# Reading a minibinder's interface with a YbaK domain

A lone histidine sits in a loop of this binding site, on a surface otherwise rich in arginines. The target is a YbaK/aminoacyl-tRNA synthetase-associated domain-containing protein from Streptosporangiales, and its designed partner is a 91-residue minibinder.

Target sequence: MKDALTIHRALLERETQHEIVRLPRAVAHADELPRALGLPADRCLVTRVYACDDVHRGRGFLTGVVVAAGERPRTDVVRLGVGARTVRPARADLVNAATEYAAGLVCPLLLPPAMPLLMDQRIIDGLAIDDVVYTATGEPSTALGIRALDLYALSGAKPVHLFGPGPRPPARRMRAEPRHPVG

Starting binder: MEILEETPTYLDVELKFTLDDGDTLPVYVFYDKITGEVMSVDVSPPDNFDDLDGYLEIMEEYFKEHNIPPKMQKEVIEEVKKVYKEYKARQ

A model of the two together, with the target as the first chain:
Amino acid sequence: MKDALTIHRALLERETQHEIVRLPRAVAHADELPRALGLPADRCLVTRVYACDDVHRGRGFLTGVVVAAGERPRTDVVRLGVGARTVRPARADLVNAATEYAAGLVCPLLLPPAMPLLMDQRIIDGLAIDDVVYTATGEPSTALGIRALDLYALSGAKPVHLFGPGPRPPARRMRAEPRHPVG
Amino acid sequence: MEILEETPTYLDVELKFTLDDGDTLPVYVFYDKITGEVMSVDVSPPDNFDDLDGYLEIMEEYFKEHNIPPKMQKEVIEEVKKVYKEYKARQ
């Protein structure tokens, strides 16, 4: 299972500034990070994982979606963002097996290269270049502190407007695309 | 009812409501077991989301059968009605 050491080594290889923070108490889910760190929810990011069907082949795949803690995008919005036929939240055992992170504690780094990753556009638009965000490391006792724009660049995430306002044009079909993994 | 993830502090579940004709309405609920708060409700509307009253009847029986907490019942009902209004507005 991936953990803080795995992430730390990958970020050192990429020469990326970061901090592995020891939490004052263990968390079971990344949504607990604002409370554990004493930070606003919009400074803590959660990677939610969805099980999706391929529009053209009927073949299942997973996608990650990075949002602020406490937020869960509608499955319809995720479906349009990845161009899938169906989307549902993934079961924990599938998340564990596919990502090698503990479910609920997924880091957006070091995900399988074939796994699409979406990121809420507001995370990118709302933060200054030096703003630090915190996210899970796959283990309950630590969090990763990293500049938001470094996390975005290294994760290979696709920014998507996951929450209003304003209508978006219907997404055209989108197939799962490989991403360059960190590590 | 399908449990997607459960920890000592949180419950992540799928509530799936099925009409007599086989149409389904999945609802995903993230629930804080410590505070009793519903953290999110996500309604995944079917392609033909026309029979709100049918779903509301099914939901009442479902909540009783699975011992769904009253706060969760209220929030699921409210979100299903909200998503239905949005669905009808787009037709």

Every structure and outcome here is computed, so each is a plausible guess and none is a measurement. Each variant changes one binder residue in the reference, the best design so far, and replaces that reference only if predicted to be better.

## The outer strands and a loop

The binder's Asp42, on strand 4, rests against target Arg74 and hydrogen-bonds to the backbone of target Thr75. Does D42Y improve binding?

Prediction: No, it makes binding worse. The variant cannot be placed reliably on the target. A bulky ring is probably a poor substitute for a small hydrogen-bond acceptor.

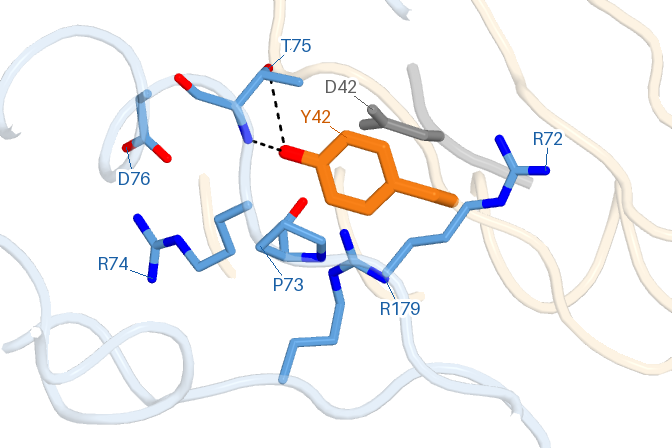
D42Y, with the old side chain gray, the new one orange, and target residues including Arg74 and Thr75 blue. Throughout, dashed lines are the polar contacts of just the one model drawn; only those that persist from model to model count as bonds in the text.

D42G removes the same side chain from beside target Arg74 and Thr75. Which binds more strongly, variant or reference?

Prediction: The reference does. Again no dependable arrangement emerges. Glycine adds no bulk, which suggests that losing aspartate's interactions is costly in itself.

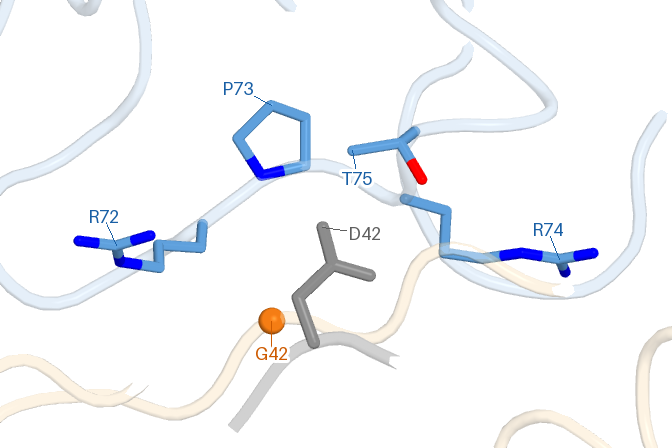
D42G beside target Arg74 and Thr75.

On strand 1, the binder's Glu5 lies against target Ala92 and Ala103. How does E5Q look for binding?

Prediction: Promising; binding improves, and this variant becomes the reference. Gln5 keeps those contacts and adds a hydrogen bond to the Ala103 backbone. The likely reason is that an amide can donate to a backbone carbonyl, which a carboxylate cannot.

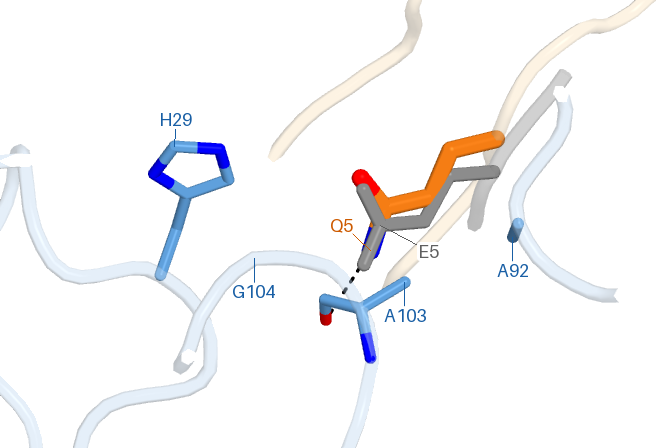
E5Q beside target Ala92 and Ala103.

The binder's Asp50 occupies a loop and has no lasting contact with the target. Would reversing its charge with D50K damage binding?

Prediction: It wouldn't; binding is stable, and the reference stays. Lys50 finds no regular partner either, so its charge probably matters little.

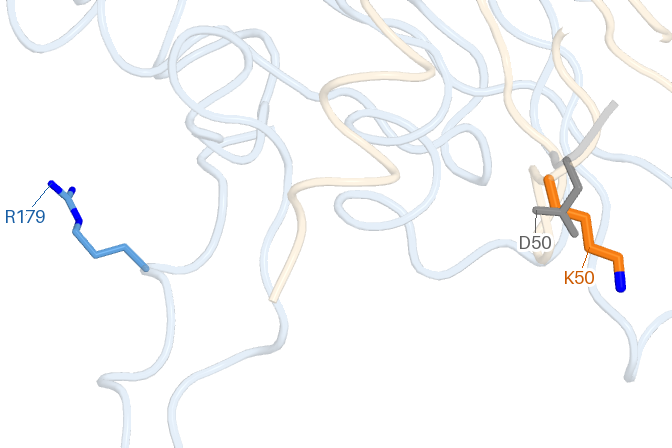
D50K, shown with target Arg179.

Back on strand 4, Asp42 touches target Arg74 and now hydrogen-bonds to the side chain of Thr75 as well as its backbone. True or false: does D42E bind less tightly than the reference?

Prediction: True, far less tightly. Glu42 touches Arg74 and Thr75 and keeps the backbone bond, but loses the side-chain bond and approaches target Asp76. The extra length plausibly spoils the geometry and brings like charges together.

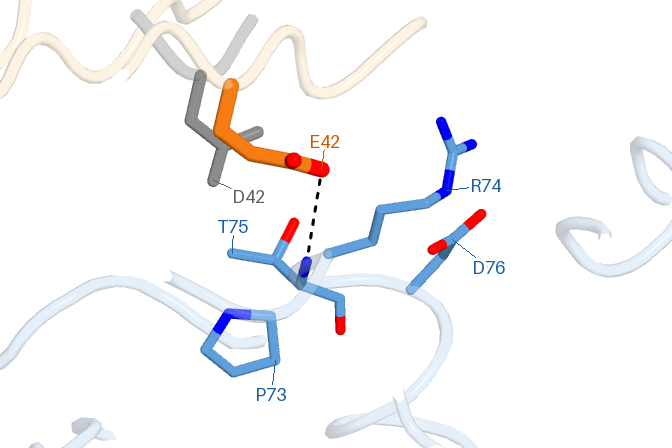
D42E among target Arg74, Thr75 and Asp76.

## The strand 3 aromatics and an acidic loop

The binder's Tyr28 nestles against target Thr75, Arg88 and Pro89. Does removing its hydroxyl with Y28F improve binding?

Prediction: No, it's roughly neutral, and Tyr28 stays. Phe28 meets the same residues, suggesting that the ring does the work.

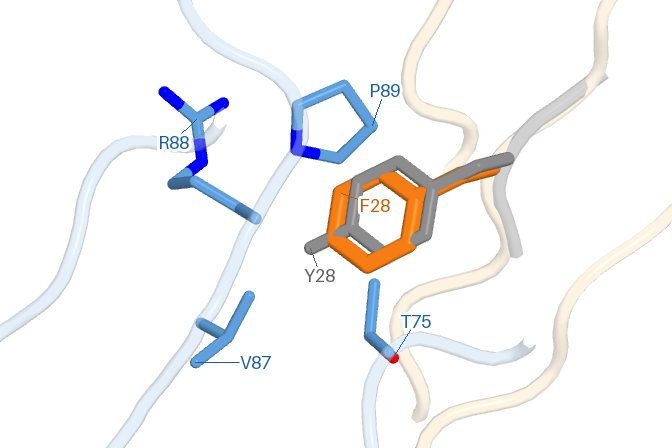
Y28F beside target Thr75, Arg88 and Pro89.

D21E lengthens a binder loop residue that has no consistent target partner. How does it rank against the reference?

Prediction: They look equivalent, so the change is dropped. Glu21 is equally unengaged, which presumably explains the tie.

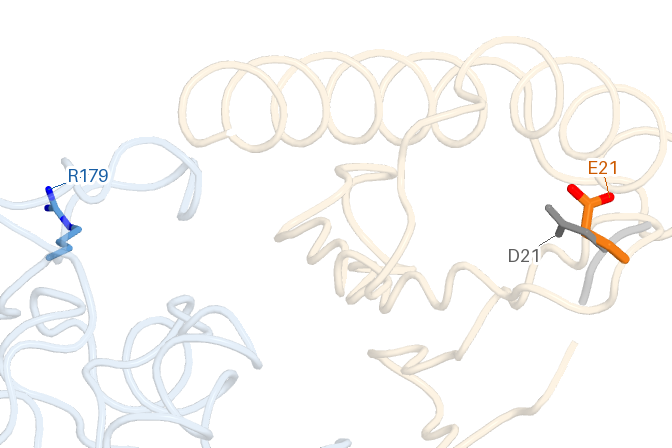
D21E, shown with target Arg179.

The binder's Phe30 contacts target His29, Asp31 and Arg72. How does the larger ring of F30W look for binding?

Prediction: Very promising; binding improves greatly, and Trp30 joins Gln5 in the reference. It keeps Asp31 and Arg72, leaves His29 and reaches target Gly70. A longer, somewhat more polar aromatic may suit this charged patch better.

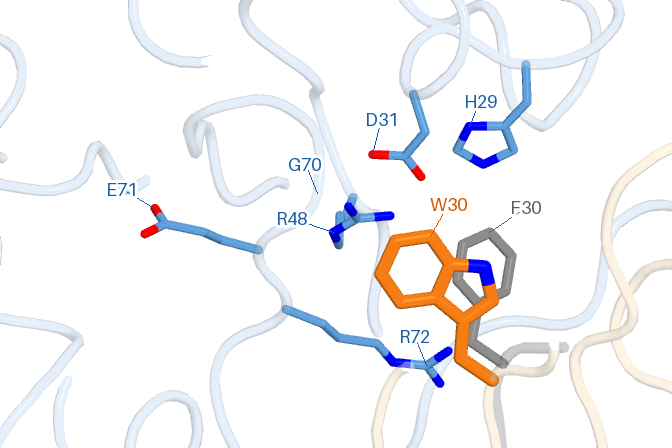
F30W among target His29, Asp31, Gly70 and Arg72.

Y28E puts an acid where the binder's tyrosine meets target Thr75, Arg88 and Pro89. Does that damage binding?

Prediction: It does; binding suffers badly. The variant's position on the target becomes uncertain. A negative charge near Arg88 apparently cannot replace a ring's broad packing surface.

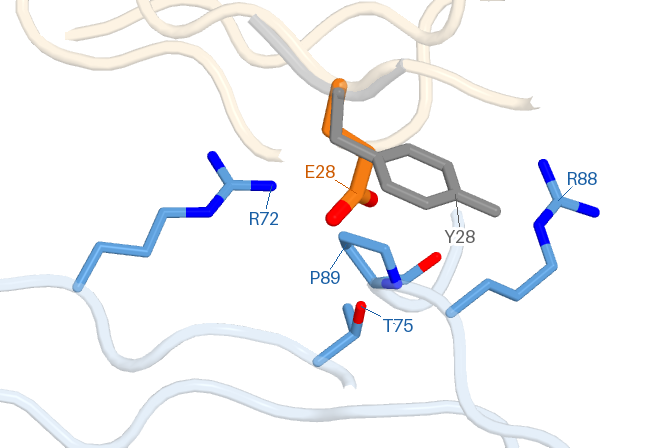
Y28E laid onto the earlier design's pose, with target Thr75, Arg88 and Pro89.

## Across the face of the sheet

With Trp30 present, the binder's Asp42 presses against target Arg74 and Thr75 and keeps its hydrogen bonds to Thr75. True or false: in this setting, does D42G bind less tightly than the reference?

Prediction: True, and by a wide margin. No trustworthy bound structure results. The tryptophan seemingly cannot make up for the missing aspartate.

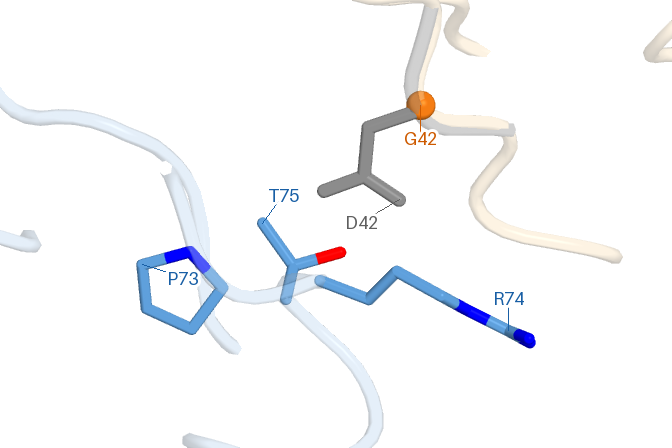
D42G overlaid on the earlier design's pose, with target Pro73, Arg74 and Thr75.

D42N keeps the size of the side chain that engages target Arg74 and Thr75 but removes its charge. Does it improve binding?

Prediction: No, it makes binding far worse. Asn42 touches only Arg74, although the binder's Ser44 picks up a hydrogen bond to Thr75. Together with D42E, this suggests that both charge and short reach matter.

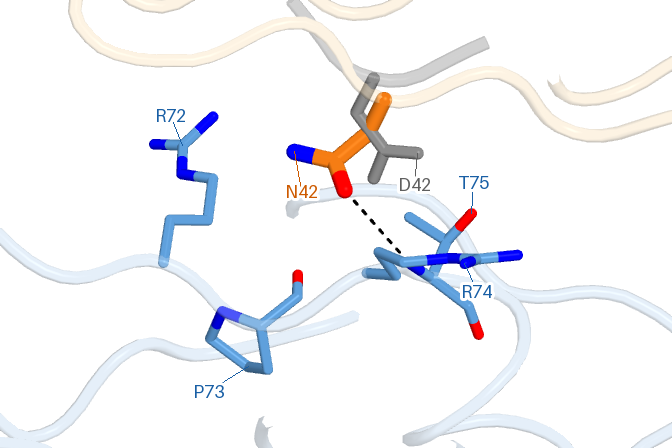
D42N beside target Arg74 and Thr75.

On strand 2, the binder's Glu14 forms a salt bridge with target Arg88. Which binds more strongly, E14R or the reference?

Prediction: The reference, by far. The variant has no convincing placement, probably because an attractive pair gives way to arginine facing arginine.

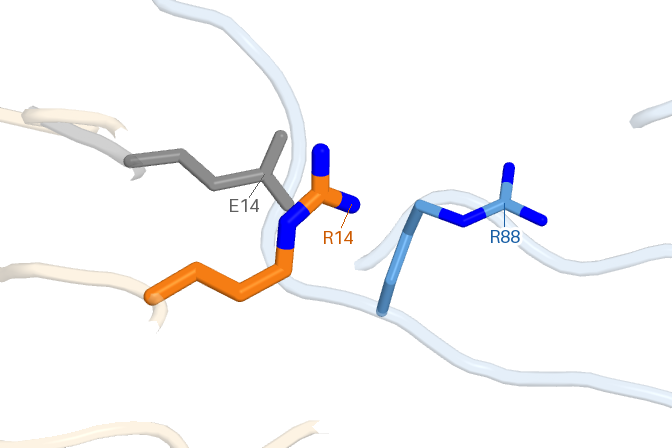
E14R beside target Arg88.

The binder's Trp30 lies against target Asp31, Gly70 and Arg72. How does W30Y look for binding?

Prediction: Promising; binding improves, and the reference now carries Tyr30 with Gln5. Tyrosine still rests on Asp31 and Arg72 and adds hydrogen bonds to target His29 and Asp31, while the binder's Tyr28 loses touch with target Thr75. The gain likely comes from a hydroxyl that reaches polar partners.

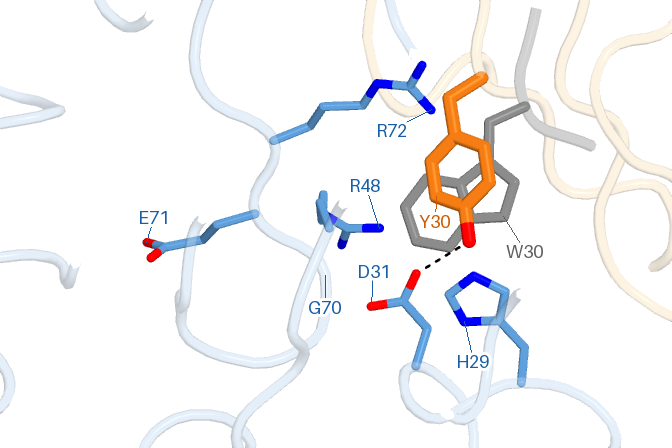
W30Y among target His29, Asp31, Gly70 and Arg72.

## Helix 2 and the charged positions

On helix 2, the binder's Tyr87 leans on target Met174. Would Y87K damage binding?

Prediction: It wouldn't; binding holds steady, and the reference is retained. Lys87 has no persistent target contact, and the binder shifts position. The methionine contact appears dispensable.

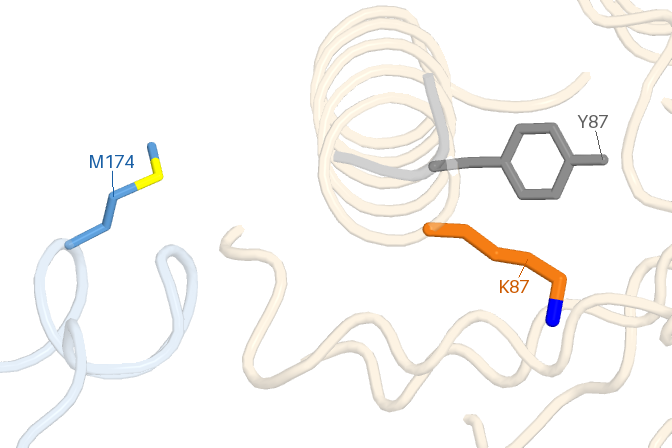
Y87K, shown with target Met174.

On strand 1, the binder's Glu2 forms salt bridges with target Arg88 and Arg91 and lies along the latter. True or false: does E2K bind less tightly than the reference?

Prediction: True, much less tightly. How the variant would dock is unclear. Lysine presumably trades attraction to these arginines for repulsion.

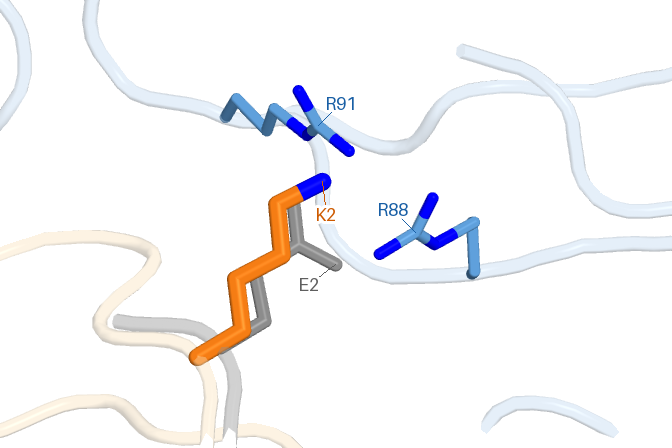
E2K laid onto the earlier design's pose, with target Arg88 and Arg91.

The binder's Arg90, on helix 2, touches target Ala171. Does R90Y improve binding?

Prediction: No, it's about neutral, so Arg90 remains. Tyr90 settles against target Pro169 and Pro170 instead, and the binder's Tyr28 regains target Thr75. These may simply be exchanges of similar worth.

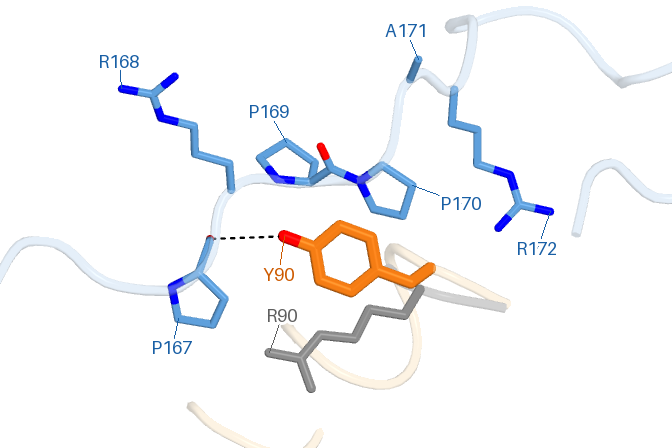
R90Y beside target Pro169, Pro170 and Ala171.

The binder's loop residue Asp47 only grazes target Met174, Arg175 and Arg179. Which binds more strongly, D47E or the reference?

Prediction: Neither; they look equivalent, and the reference stands. Glu47 holds no regular contact, the binder shifts, and its Tyr10 gains a hydrogen bond to target Arg35. The contacts don't explain why that brings no benefit.

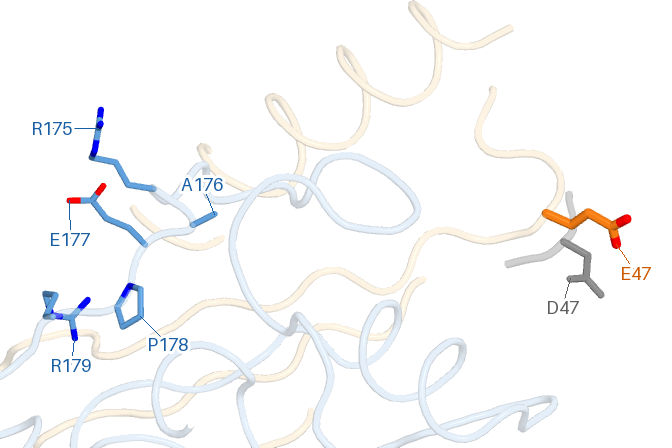
D47E, shown with target Arg175 and Arg179.

On strand 2, the binder's Asp12 makes a salt bridge with target Arg72. How does D12E look for binding?

Prediction: Poor; binding deteriorates. Glu12 keeps the bridge and reaches target Pro89, while the binder moves and its Tyr28 again touches target Thr75. The added contacts don't account for the loss, though the longer side chain may nudge the sheet into a poorer fit.

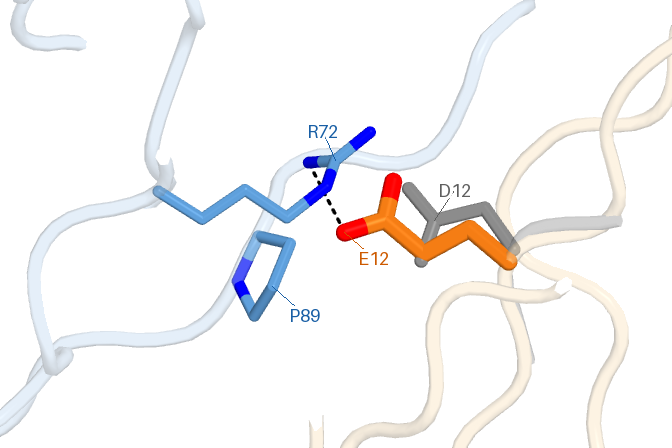
D12E beside target Arg72 and Pro89.

## The whole interface

The best design overall carries E5Q and F30Y, the latter reached through tryptophan. It is predicted to bind far better than the starting design, with a confidently modelled interface.

Final binder: MEILQETPTYLDVELKFTLDDGDTLPVYVYYDKITGEVMSVDVSPPDNFDDLDGYLEIMEEYFKEHNIPPKMQKEVIEEVKKVYKEYKARQ

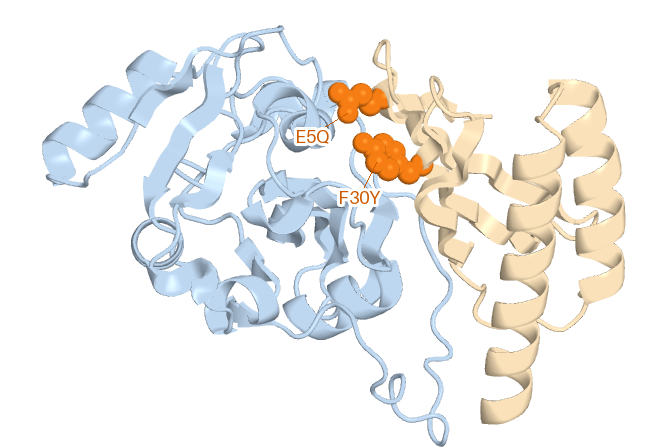
The final complex, with the target pale blue, the binder pale orange, and the side chains changed by E5Q and F30Y as orange spheres.

What does this target want from a binder? The predictions favor a sheet that offers acids to its arginines: Glu2 to target Arg88 and Arg91, Glu14 to target Arg88, and Asp12 to target Arg72. Binder position 42, beside target Arg74 and Thr75, prefers aspartate to every replacement tried.

The predictions also favor an aromatic ring at binder position 28, where tyrosine and phenylalanine serve about equally, and tyrosine at 30, whose hydroxyl can engage target His29 and Asp31. At binder position 5, a neutral amide suits the backbone of target Ala103.

Binder positions 21, 47, 50, 87 and 90 tolerate the changes tried without computed gain. The choices predicted to be costly are positive charge at 2 or 14, an acid in place of the ring at 28, a longer acid at 12, and giving up the short, charged side chain at 42.